Antibody Fv variants against a YozE SAM-like domain-containing protein

The target was a YozE SAM-like domain-containing protein from Cyanophyceae.

Target sequence: MTISFREWLKQFKNQDIPFGDLWSDATSAKKGRFQDNISDSWQGETIESLIEFMVKNEASYQSYAVLNEANEAYHNYLGLEPIETSKLEELENQFKAKYYAERLQHYTRLCILYKNPT

Starting Fv, numbered sequentially along each chain: VH: QITLKESGPTLVKPTQTLTLTCTFSGFDLDFGGVRVSWIRQPPGKALEWLASIRAGDIKRNNPSLKSRLTVTKDTSKNQVVLTMTNMDPVDTATYYCARARYRLFTGYYDMVWGQGTLVTVSS VL: DIQMTQSPSSLSTSVGDRVTITCRASQGIRNNLAWYQQKPGKAPKLLIYAADTLQSGVASRFSGSGSGTDFTFTISSLQPEDVATYFCQQFYIRLYTFGQGTKLEIK

Modelled complex:
């Protein structure tokens, strides 16, 4: 019965407002060349999946503020309580730890290779 | 390198329609977060945003100018055109076109301006 | 519309002095504020975006701070080439509005 967060957010794709910016930055193909490091597009349906995408792409603090506003607006549209800010922060931190651990593992592997050249 | 250049008449009589063309290079309108904006500055006064256009022919006009403004694009020529009807001496200003870009995820904002063109409205 | 009120309207000070210009938005705009420098006969030049982030190639003596409604632009040590008009701009909504400007002179 309920539309997903992705479907709900998509309605703003042609609007020149912060929710439209959130959609555009999450889903646009990489055609800009000016200081953009976003290499893929968000394919998930949930707020959690967008948080993971945003963490992976090192999104700005201000984009998380817009995400929380969208969390509130989406759940209000559904007649539900929004995800608590503390839970959003917990999810953000879990994904940060995931990607930090992956980077550290990769760097450690490179250090081992350079220490023991063959 | 991003460049924009305004072209059109420098003298317009009251009640006439002003048409200005912005010819740009170094970017496409379909780049993420990009729009072309028209902004004017009366001599000695504040800047006033007039209109913007982006990919998909999405347009915004300054509501204080009501329906006097029309903005269109021709992407094959890298041009954006502003039309402003019923010109009056108070519309005398330097008219700029500018490329604005905002990326929420990076917080990046930039505006690259053309050199501007002075349009004088007088009998 | 979001009105941007800038203070002072003009300022005359000495080389090496600290310059402070303020900008107030009529409603909250988070950090979506930019500062520009404009010299006579020239198009504006963006100095600072996101309230506090220096644009590439801008001297470090320029800085910005603030969020919400109250914003500050600072030149830590005024140089002769800094004589210009400075103004703020909100980009929180895409109906951009600009402060009226502060004319900076050296006495």
């Amino acid at each position: 019965m309920t539309i997903s967060f992705r479907e709900w957010l998509k309605q703003f794709k042609n609007q020149d407002i912060p929710f439209g910016d959130l959609w555009s930055d999450a889903t646009s193909a990489k055609k800009g060349r000016f200081q953009d490091n976003i290499s893929d597009s968000w394919q998930g349906e949930t707020i959690e999946s967008l948080i993971e995408f945003m963490v992976k792409n090192e999104a700005s603090y201000q984009s998380y503020a817009v995400l929380n506003e969208a969390n509130e607006a989406y759940h209000n549209y559904l007649g539900l309580e929004p995800i608590e800010t503390s839970k959003l922060e917990e999810l953000e931190n879990q994904f940060k730890a995931k990607y930090y651990a992956e980077r550290l593992q990769h760097y450690t592997r490179l250090c081992i290779l350079y220490k023991n050249p063959t | 390198q991003i460049t924009l250049k305004e072209s059109g008449p420098t003298l317009v009589k009251p009640t006439q329609t002003l048409t200005l063309t912005c010819t740009f290079s170094g970017f496409d309108l379909d780049f993420g977060g990009v729009r072309v904006s028209w902004i004017r500055q009366p001599p000695g006064k504040a800047l006033e945003w007039l209109a913007s256009i982006r990919a998909g022919d999405i347009k915004r006009n300054n509501p204080s100018l009501k329906s006097r403004l029309t903005v269109t694009k021709d992407t094959s020529k890298n041009q954006v055109v502003l039309t402003m009807t019923n010109m009056d001496p108070v519309d005398t200003a330097t008219y700029y076109c500018a490329r604005a870009r905002y990326r929420l995820f990076t917080g990046y904002y930039d505006m690259v301006w053309g050199q501007g063109t002075l349009v004088t409205v007088s009998s | 519309d979001i009105q941007m009120t800038q203070s002072p309207s003009s300022l005359s000070t000495s080389v090496g002095d600290r310059v402070t210009i303020t900008c107030r938005a009529s409603q909250g705009i988070r950090n979506n504020l930019a500062w520009y420098q404009q010299k006579p006969g020239k198009a504006p030049k963006l100095l600072i975006y996101a309230a506090d982030t220096l644009q590439s190639g801008v001297a470090s003596r320029f800085s910005g701070s603030g969020s919400g409604t109250d914003f500050t632009f600072t030149i830590s040590s005024l140089q002769p080439e800094d004589v210009a008009t400075y103004f703020c701009q909100q980009f929180y909504i895409r109906l951009y509005t600009f402060g009226q400007g502060t004319k900076l002179e050296i006495k």

All structures and outcomes here were predicted by a model, and none came from an experiment.

The first candidate carried VH R35→K/T106→H. R35, in CDR-H1, had formed a salt bridge with target D16, while T106, in CDR-H3, had grazed target S60. The pair appeared to lower predicted affinity, and the starting design remained the incumbent. No reliable pose emerged. Lysine may have replaced arginine poorly at D16, but the histidine could also have been responsible.

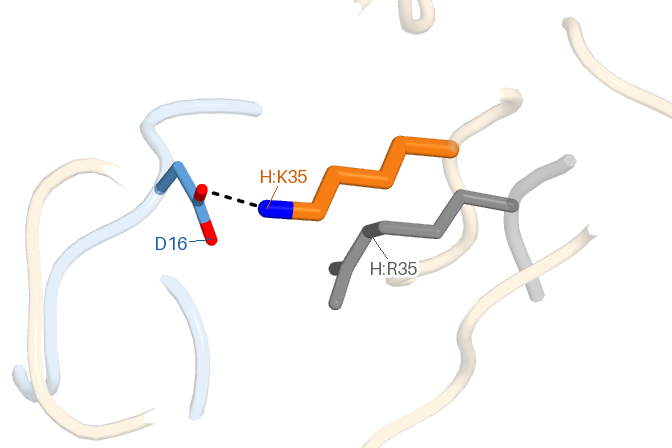
VH R35→K beside target D16, with the old side chain gray, the new one orange and the target residue blue. Only one of the repeated predictions is pictured each time, with dashes for its possible hydrogen bonds; the text goes by what most predictions agree on, which may be fewer bonds.

VH Y102→R replaced a CDR-H3 ring that had rested against target D21. It was predicted to make the Fv a looser binder than the incumbent and was dropped. Its contacts could not be assigned with confidence, but the result suggested that a ring suited this position better than a flexible positive side chain, even beside an aspartate.

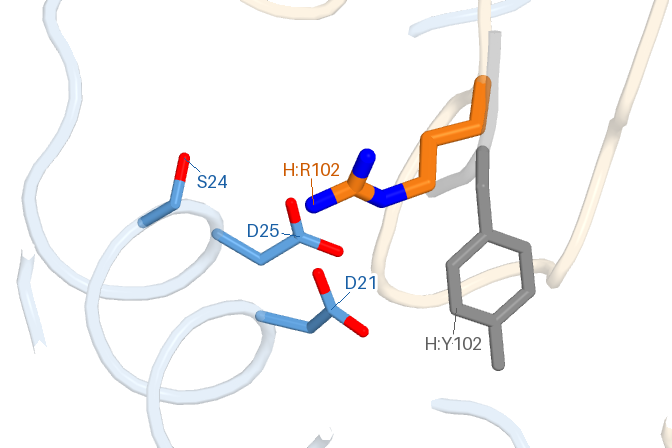
VH Y102→R with target D21, S24 and D25, the two designs superimposed.

Next came VH R60→Y/Y108→W. R60, in CDR-H2, had lain against target D16, and Y108, in CDR-H3, had made no lasting contact. The computed outcome was a decline in binding, so the incumbent stayed. With the pose uncertain, the loss of a charge near D16 could not be separated from the added bulk of tryptophan.

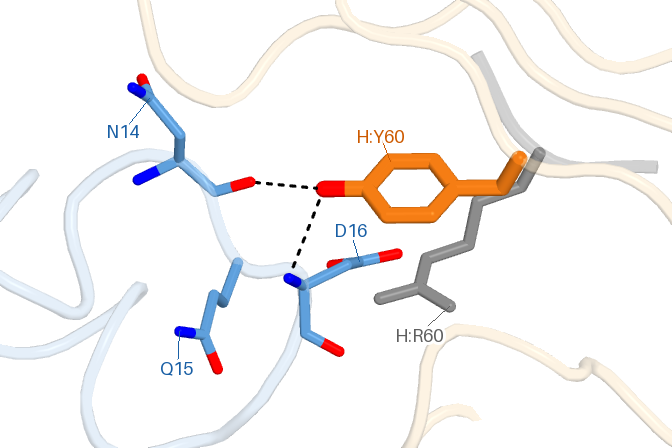
VH R60→Y with target N14, Q15 and D16.

VH D30→G/Y108→F removed a CDR-H1 aspartate that had paired with target K31 and took the hydroxyl off the unengaged Y108. Bearing these replacements, the Fv bound with about the same predicted strength, and neither was kept. G30 made no stable contact, while F108 met target F34. Either the salt bridge mattered little or the new ring contact offset its loss.

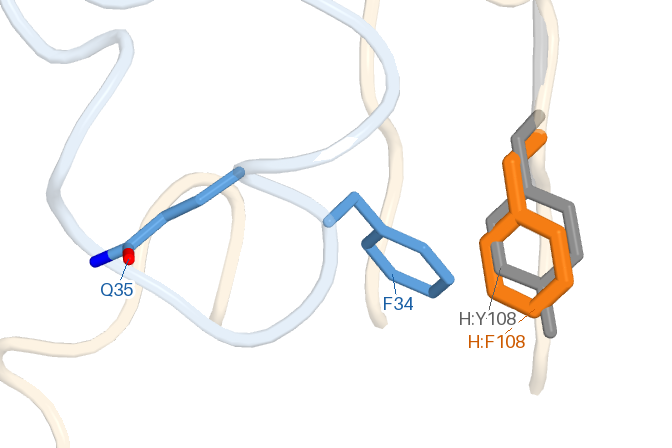
VH Y108→F with target F34 and Q35.

VH G26→Y/G107→K was evaluated next. G26, in CDR-H1, had not engaged the target, and G107, in CDR-H3, had brushed target S60. This candidate was modelled as binding far more weakly than the incumbent and was discarded. It gave no dependable pose. Glycine permits unusual backbone shapes, so a loop may have been distorted, though neither replacement could be singled out.

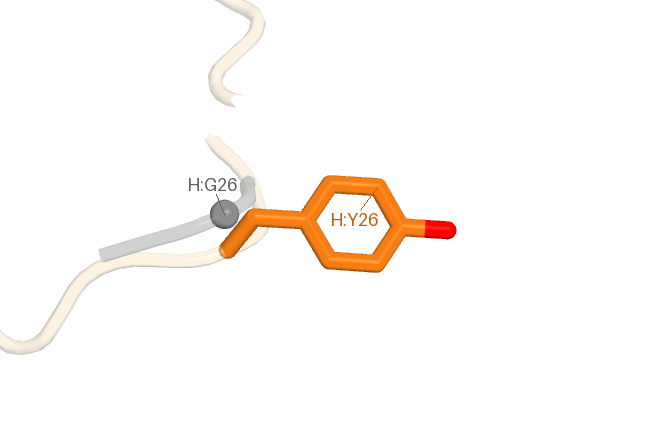
VH G26→Y with the two designs superimposed and no target residue near enough to draw.

VH L104→G/VL R30→D altered both chains. L104, in CDR-H3, had nestled among target D21, L22, Q62, S63 and V66, its backbone hydrogen-bonding to D25 and S60. R30, in CDR-L1, had formed a salt bridge with target E69. The pair was expected to weaken the complex greatly and was rejected. The Fv could not be placed reliably. Glycine presumably left a hollow between the target helices, and aspartate may have repelled E69.

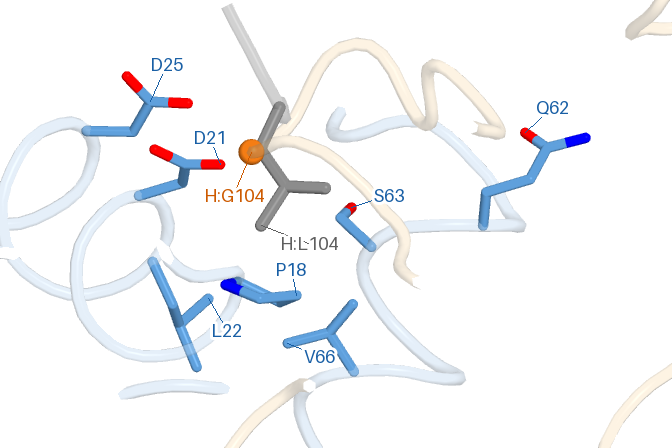
VH L104→G with target P18, D21, L22, D25, Q62, S63 and V66.

VH I58→V shortened a CDR-H2 side chain that had leaned on target N14. It seemed to leave predicted affinity about where it was, and the incumbent stood. V58 touched target N14, Q15 and D16, while VL N31 lost its contact with target Q62. Either branched hydrophobic residue apparently served along this target loop.

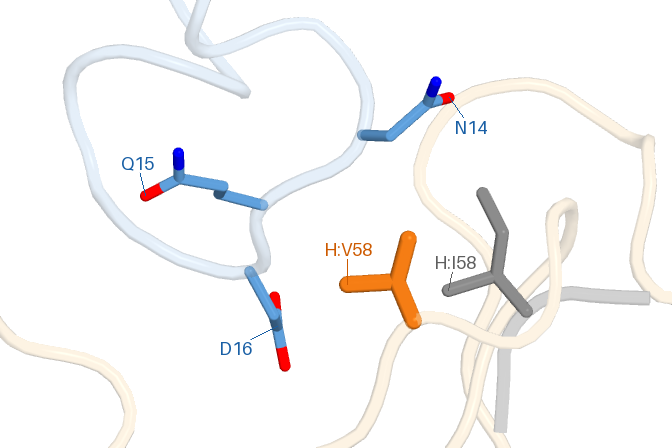
VH I58→V with target N14, Q15 and D16.

VH R103→K/G107→T fell within CDR-H3, where R103 had formed salt bridges with target D25 and D36, and G107 had skimmed target S60. The prediction was a looser binder than the incumbent, which was retained. No trustworthy pose was obtained. Lysine lacks arginine's broad hydrogen-bonding head and may have held the aspartates less well, or the branched threonine may have strained the loop.

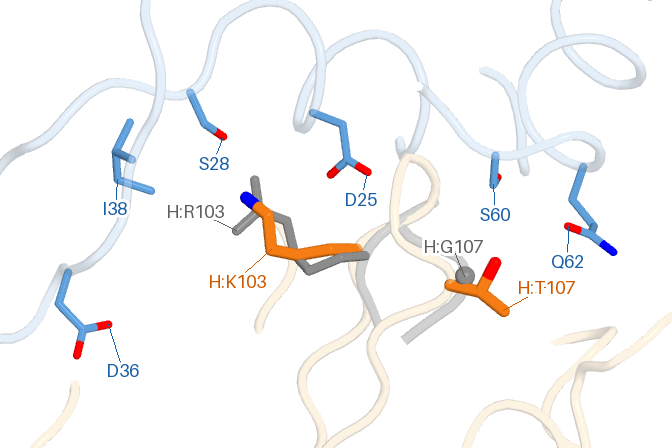
VH R103→K/G107→T with target D25, S28, D36, I38, S60 and Q62.

The next candidate carried VH G107→F/VL N32→W. G107 had only brushed target S60, and N32, in CDR-L1, had lacked a stable partner. The outcome for predicted binding was an improvement, and this candidate became the incumbent. F107 lay against target Q62, and W32 against target P18 and V66. Elsewhere, VH R103 lost target D36, VH F105 lost target L22, and VL N31 lost target Q62. The surface buried by the new rings probably outweighed those losses, though each ring's share was unknown.

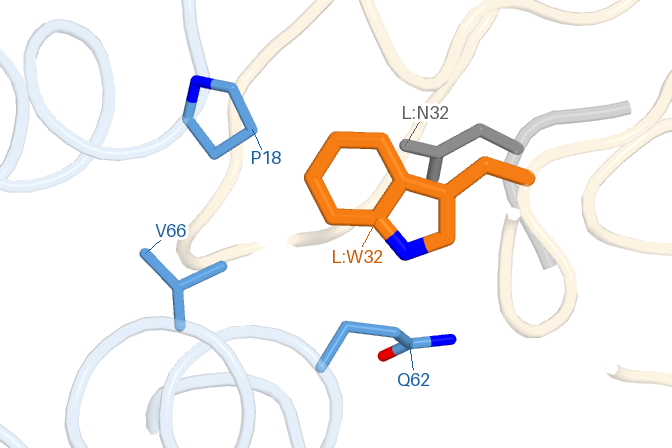
VL N32→W with target P18, Q62 and V66.

VL I93→T changed a CDR-L3 residue that had no persistent target contact. With it, the Fv bound with essentially unchanged computed strength, so I93 stayed. T93 found no partner either, which probably explained the tolerance. Contacts appeared from VH F31 and R101 to target F34, and from VH R54 to target D16, without evident benefit.

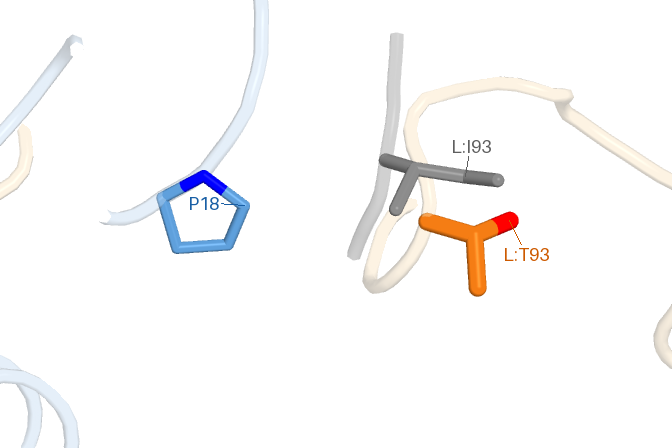
VL I93→T with target P18.

VL W32→V/Y92→K was then evaluated. W32 had covered target P18 and V66, and Y92, in CDR-L3, had also rested on P18. This candidate was predicted to bind far more weakly than the incumbent and was set aside. Neither new residue kept a steady hold on the target. Aromatic faces stack well on proline, so losing both rings around P18 was the likely cause.

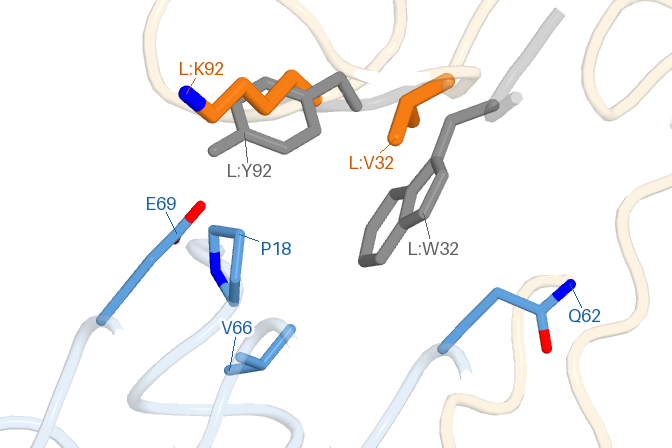
VL W32→V/Y92→K with target P18, Q62, V66 and E69.

VL N31→D put a charge on a CDR-L1 residue that had lightly touched target Y61 and Q62. It was expected to strengthen the complex and was carried forward in the new incumbent. D31 hydrogen-bonded to target Y61. VL D52, in CDR-L2, also gained packing and a hydrogen bond with target Y100, plus a salt bridge with target R103. A carboxylate accepts hydrogen bonds more readily than an amide, which may have helped settle VL against these helices.

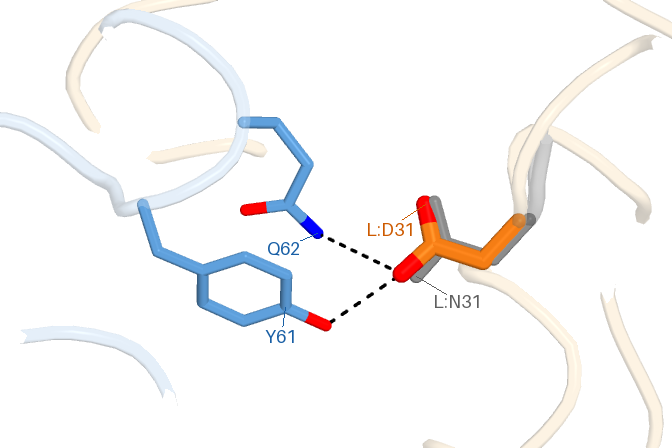
VL N31→D with target Y61 and Q62, the two designs superimposed.

VH R101→Y/Y102→F changed neighbours in CDR-H3. In the incumbent, R101 no longer had a steady target contact, while Y102 still lay against target D21. Modelled binding improved, and the candidate took over as incumbent. Y101 only grazed target K31, and F102 kept the D21 contact. VH R54 gained packing on target N14 and a hydrogen bond to its backbone, and VH R60 formed a salt bridge with target D16, while VH R35 lost one with target D21. The replaced residues' own contacts did not explain the gain, which may have been indirect.

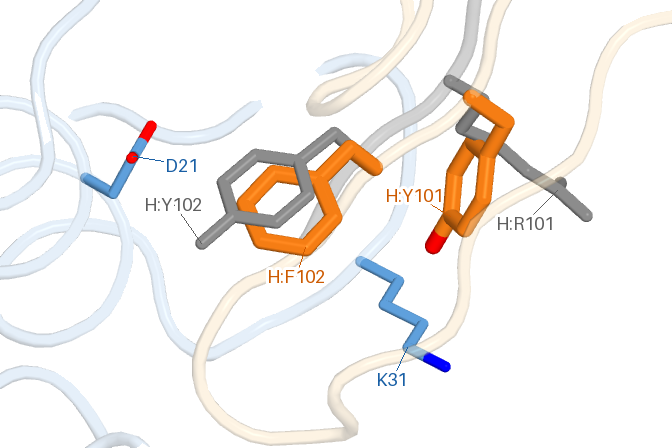
VH R101→Y/Y102→F with target D21 and K31.

In VH R60→T/VL F91→Y, the arginine had bonded to target D16 and the backbone of target N14, whereas F91, in CDR-L3, had no regular partner. Predicted affinity appeared to stay about level, and the incumbent was kept. T60 scarcely reached D16, and Y91 remained unengaged. VH R35 and R54 settled against target D16, and R35 regained its salt bridge with target D21, while R54 left target N14 and VL Y92 left target P18. The other arginines may have compensated for R60.

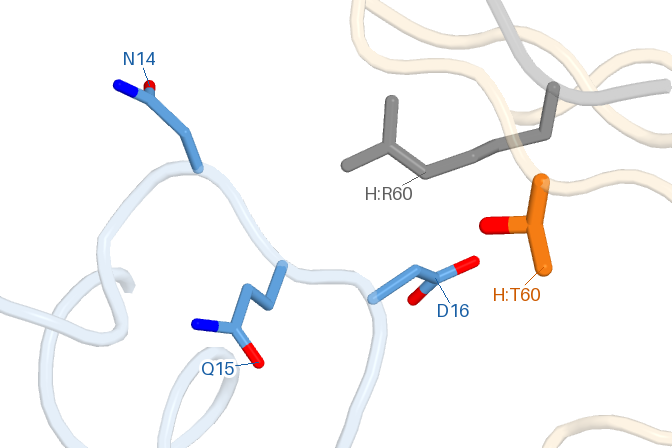
VH R60→T with target N14, Q15 and D16.

VH D30→Y/G32→Y placed rings in CDR-H1, where D30 by then paired with target R33 and VH G32 just reached target G32. Bearing both, the Fv bound with much the same predicted strength, and the incumbent stayed. Y30 gave up the salt bridge and only brushed target F34. Y32 lay across target S24, D25 and S28 and hydrogen-bonded to D25. The gains and losses may have cancelled.

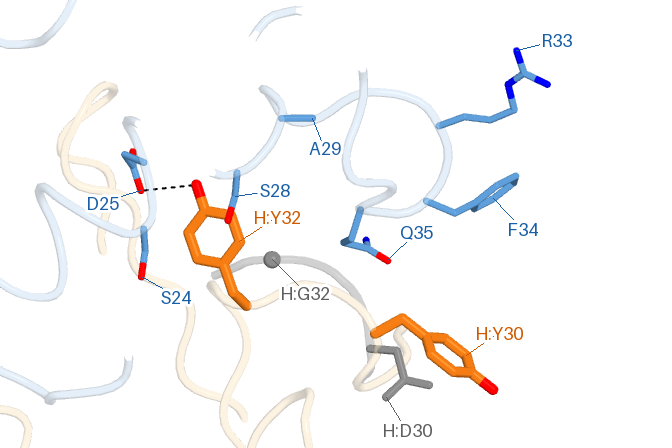
VH D30→Y/G32→Y with target S24, D25, S28, A29, R33, F34 and Q35.

The best design overall carried VH R101→Y/Y102→F/G107→F and VL N31→D/N32→W. It was predicted to bind far better than the starting Fv, with a confidently modelled interface.

Final sequence: VH: QITLKESGPTLVKPTQTLTLTCTFSGFDLDFGGVRVSWIRQPPGKALEWLASIRAGDIKRNNPSLKSRLTVTKDTSKNQVVLTMTNMDPVDTATYYCARAYFRLFTFYYDMVWGQGTLVTVSS VL: DIQMTQSPSSLSTSVGDRVTITCRASQGIRDWLAWYQQKPGKAPKLLIYAADTLQSGVASRFSGSGSGTDFTFTISSLQPEDVATYFCQQFYIRLYTFGQGTKLEIK

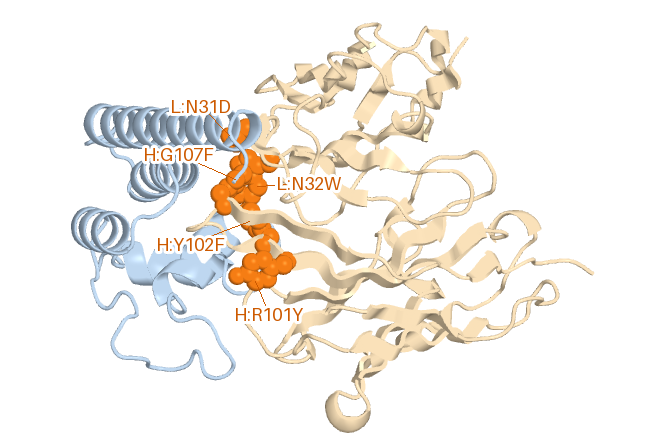
The whole final complex, with the target pale blue, the Fv pale orange and the side chains that differ from the start as orange spheres.

The predictions favored a hydrophobic CDR-H3 tip set against the target helices. VH L104 sat among target D21, L22, Q62, S63 and V66, and VH F105, which was never varied, reached target A26, F53, M54 and A59. The backbones of both bonded to target D25 and S60. Around them, the preferred design had an aromatic at VH 102 against target D21, arginine at VH 103 for target D25, and phenylalanine at VH 107 against target Q62. In VL, the predictions favored aromatics at 32 and 92 around target P18, and aspartate at 31 facing target Y61, the only gain traced to a single replacement.

Complementary charges surrounded this core. VH R35, R54 and R60 and VL R94 faced target D16 and D21, VL R30 met target E69, VH D28 and D30 met target R33, and VL D52 met target R103. VH 58 and VL 93 tolerated the replacements tried, as did VH 30 within pairs, and extra contacts alone did not ensure better predicted binding.

The predictions argued against arginine at VH 102. The other declines came from pairs, so their causes were less certain. They counselled against lysine at VH 35 or 103 and against VH R60→Y/Y108→W, and most strongly against VH G26→Y/G107→K, stripping the VL rings from target P18, or removing the VH L104 side chain while reversing the charge at VL 30.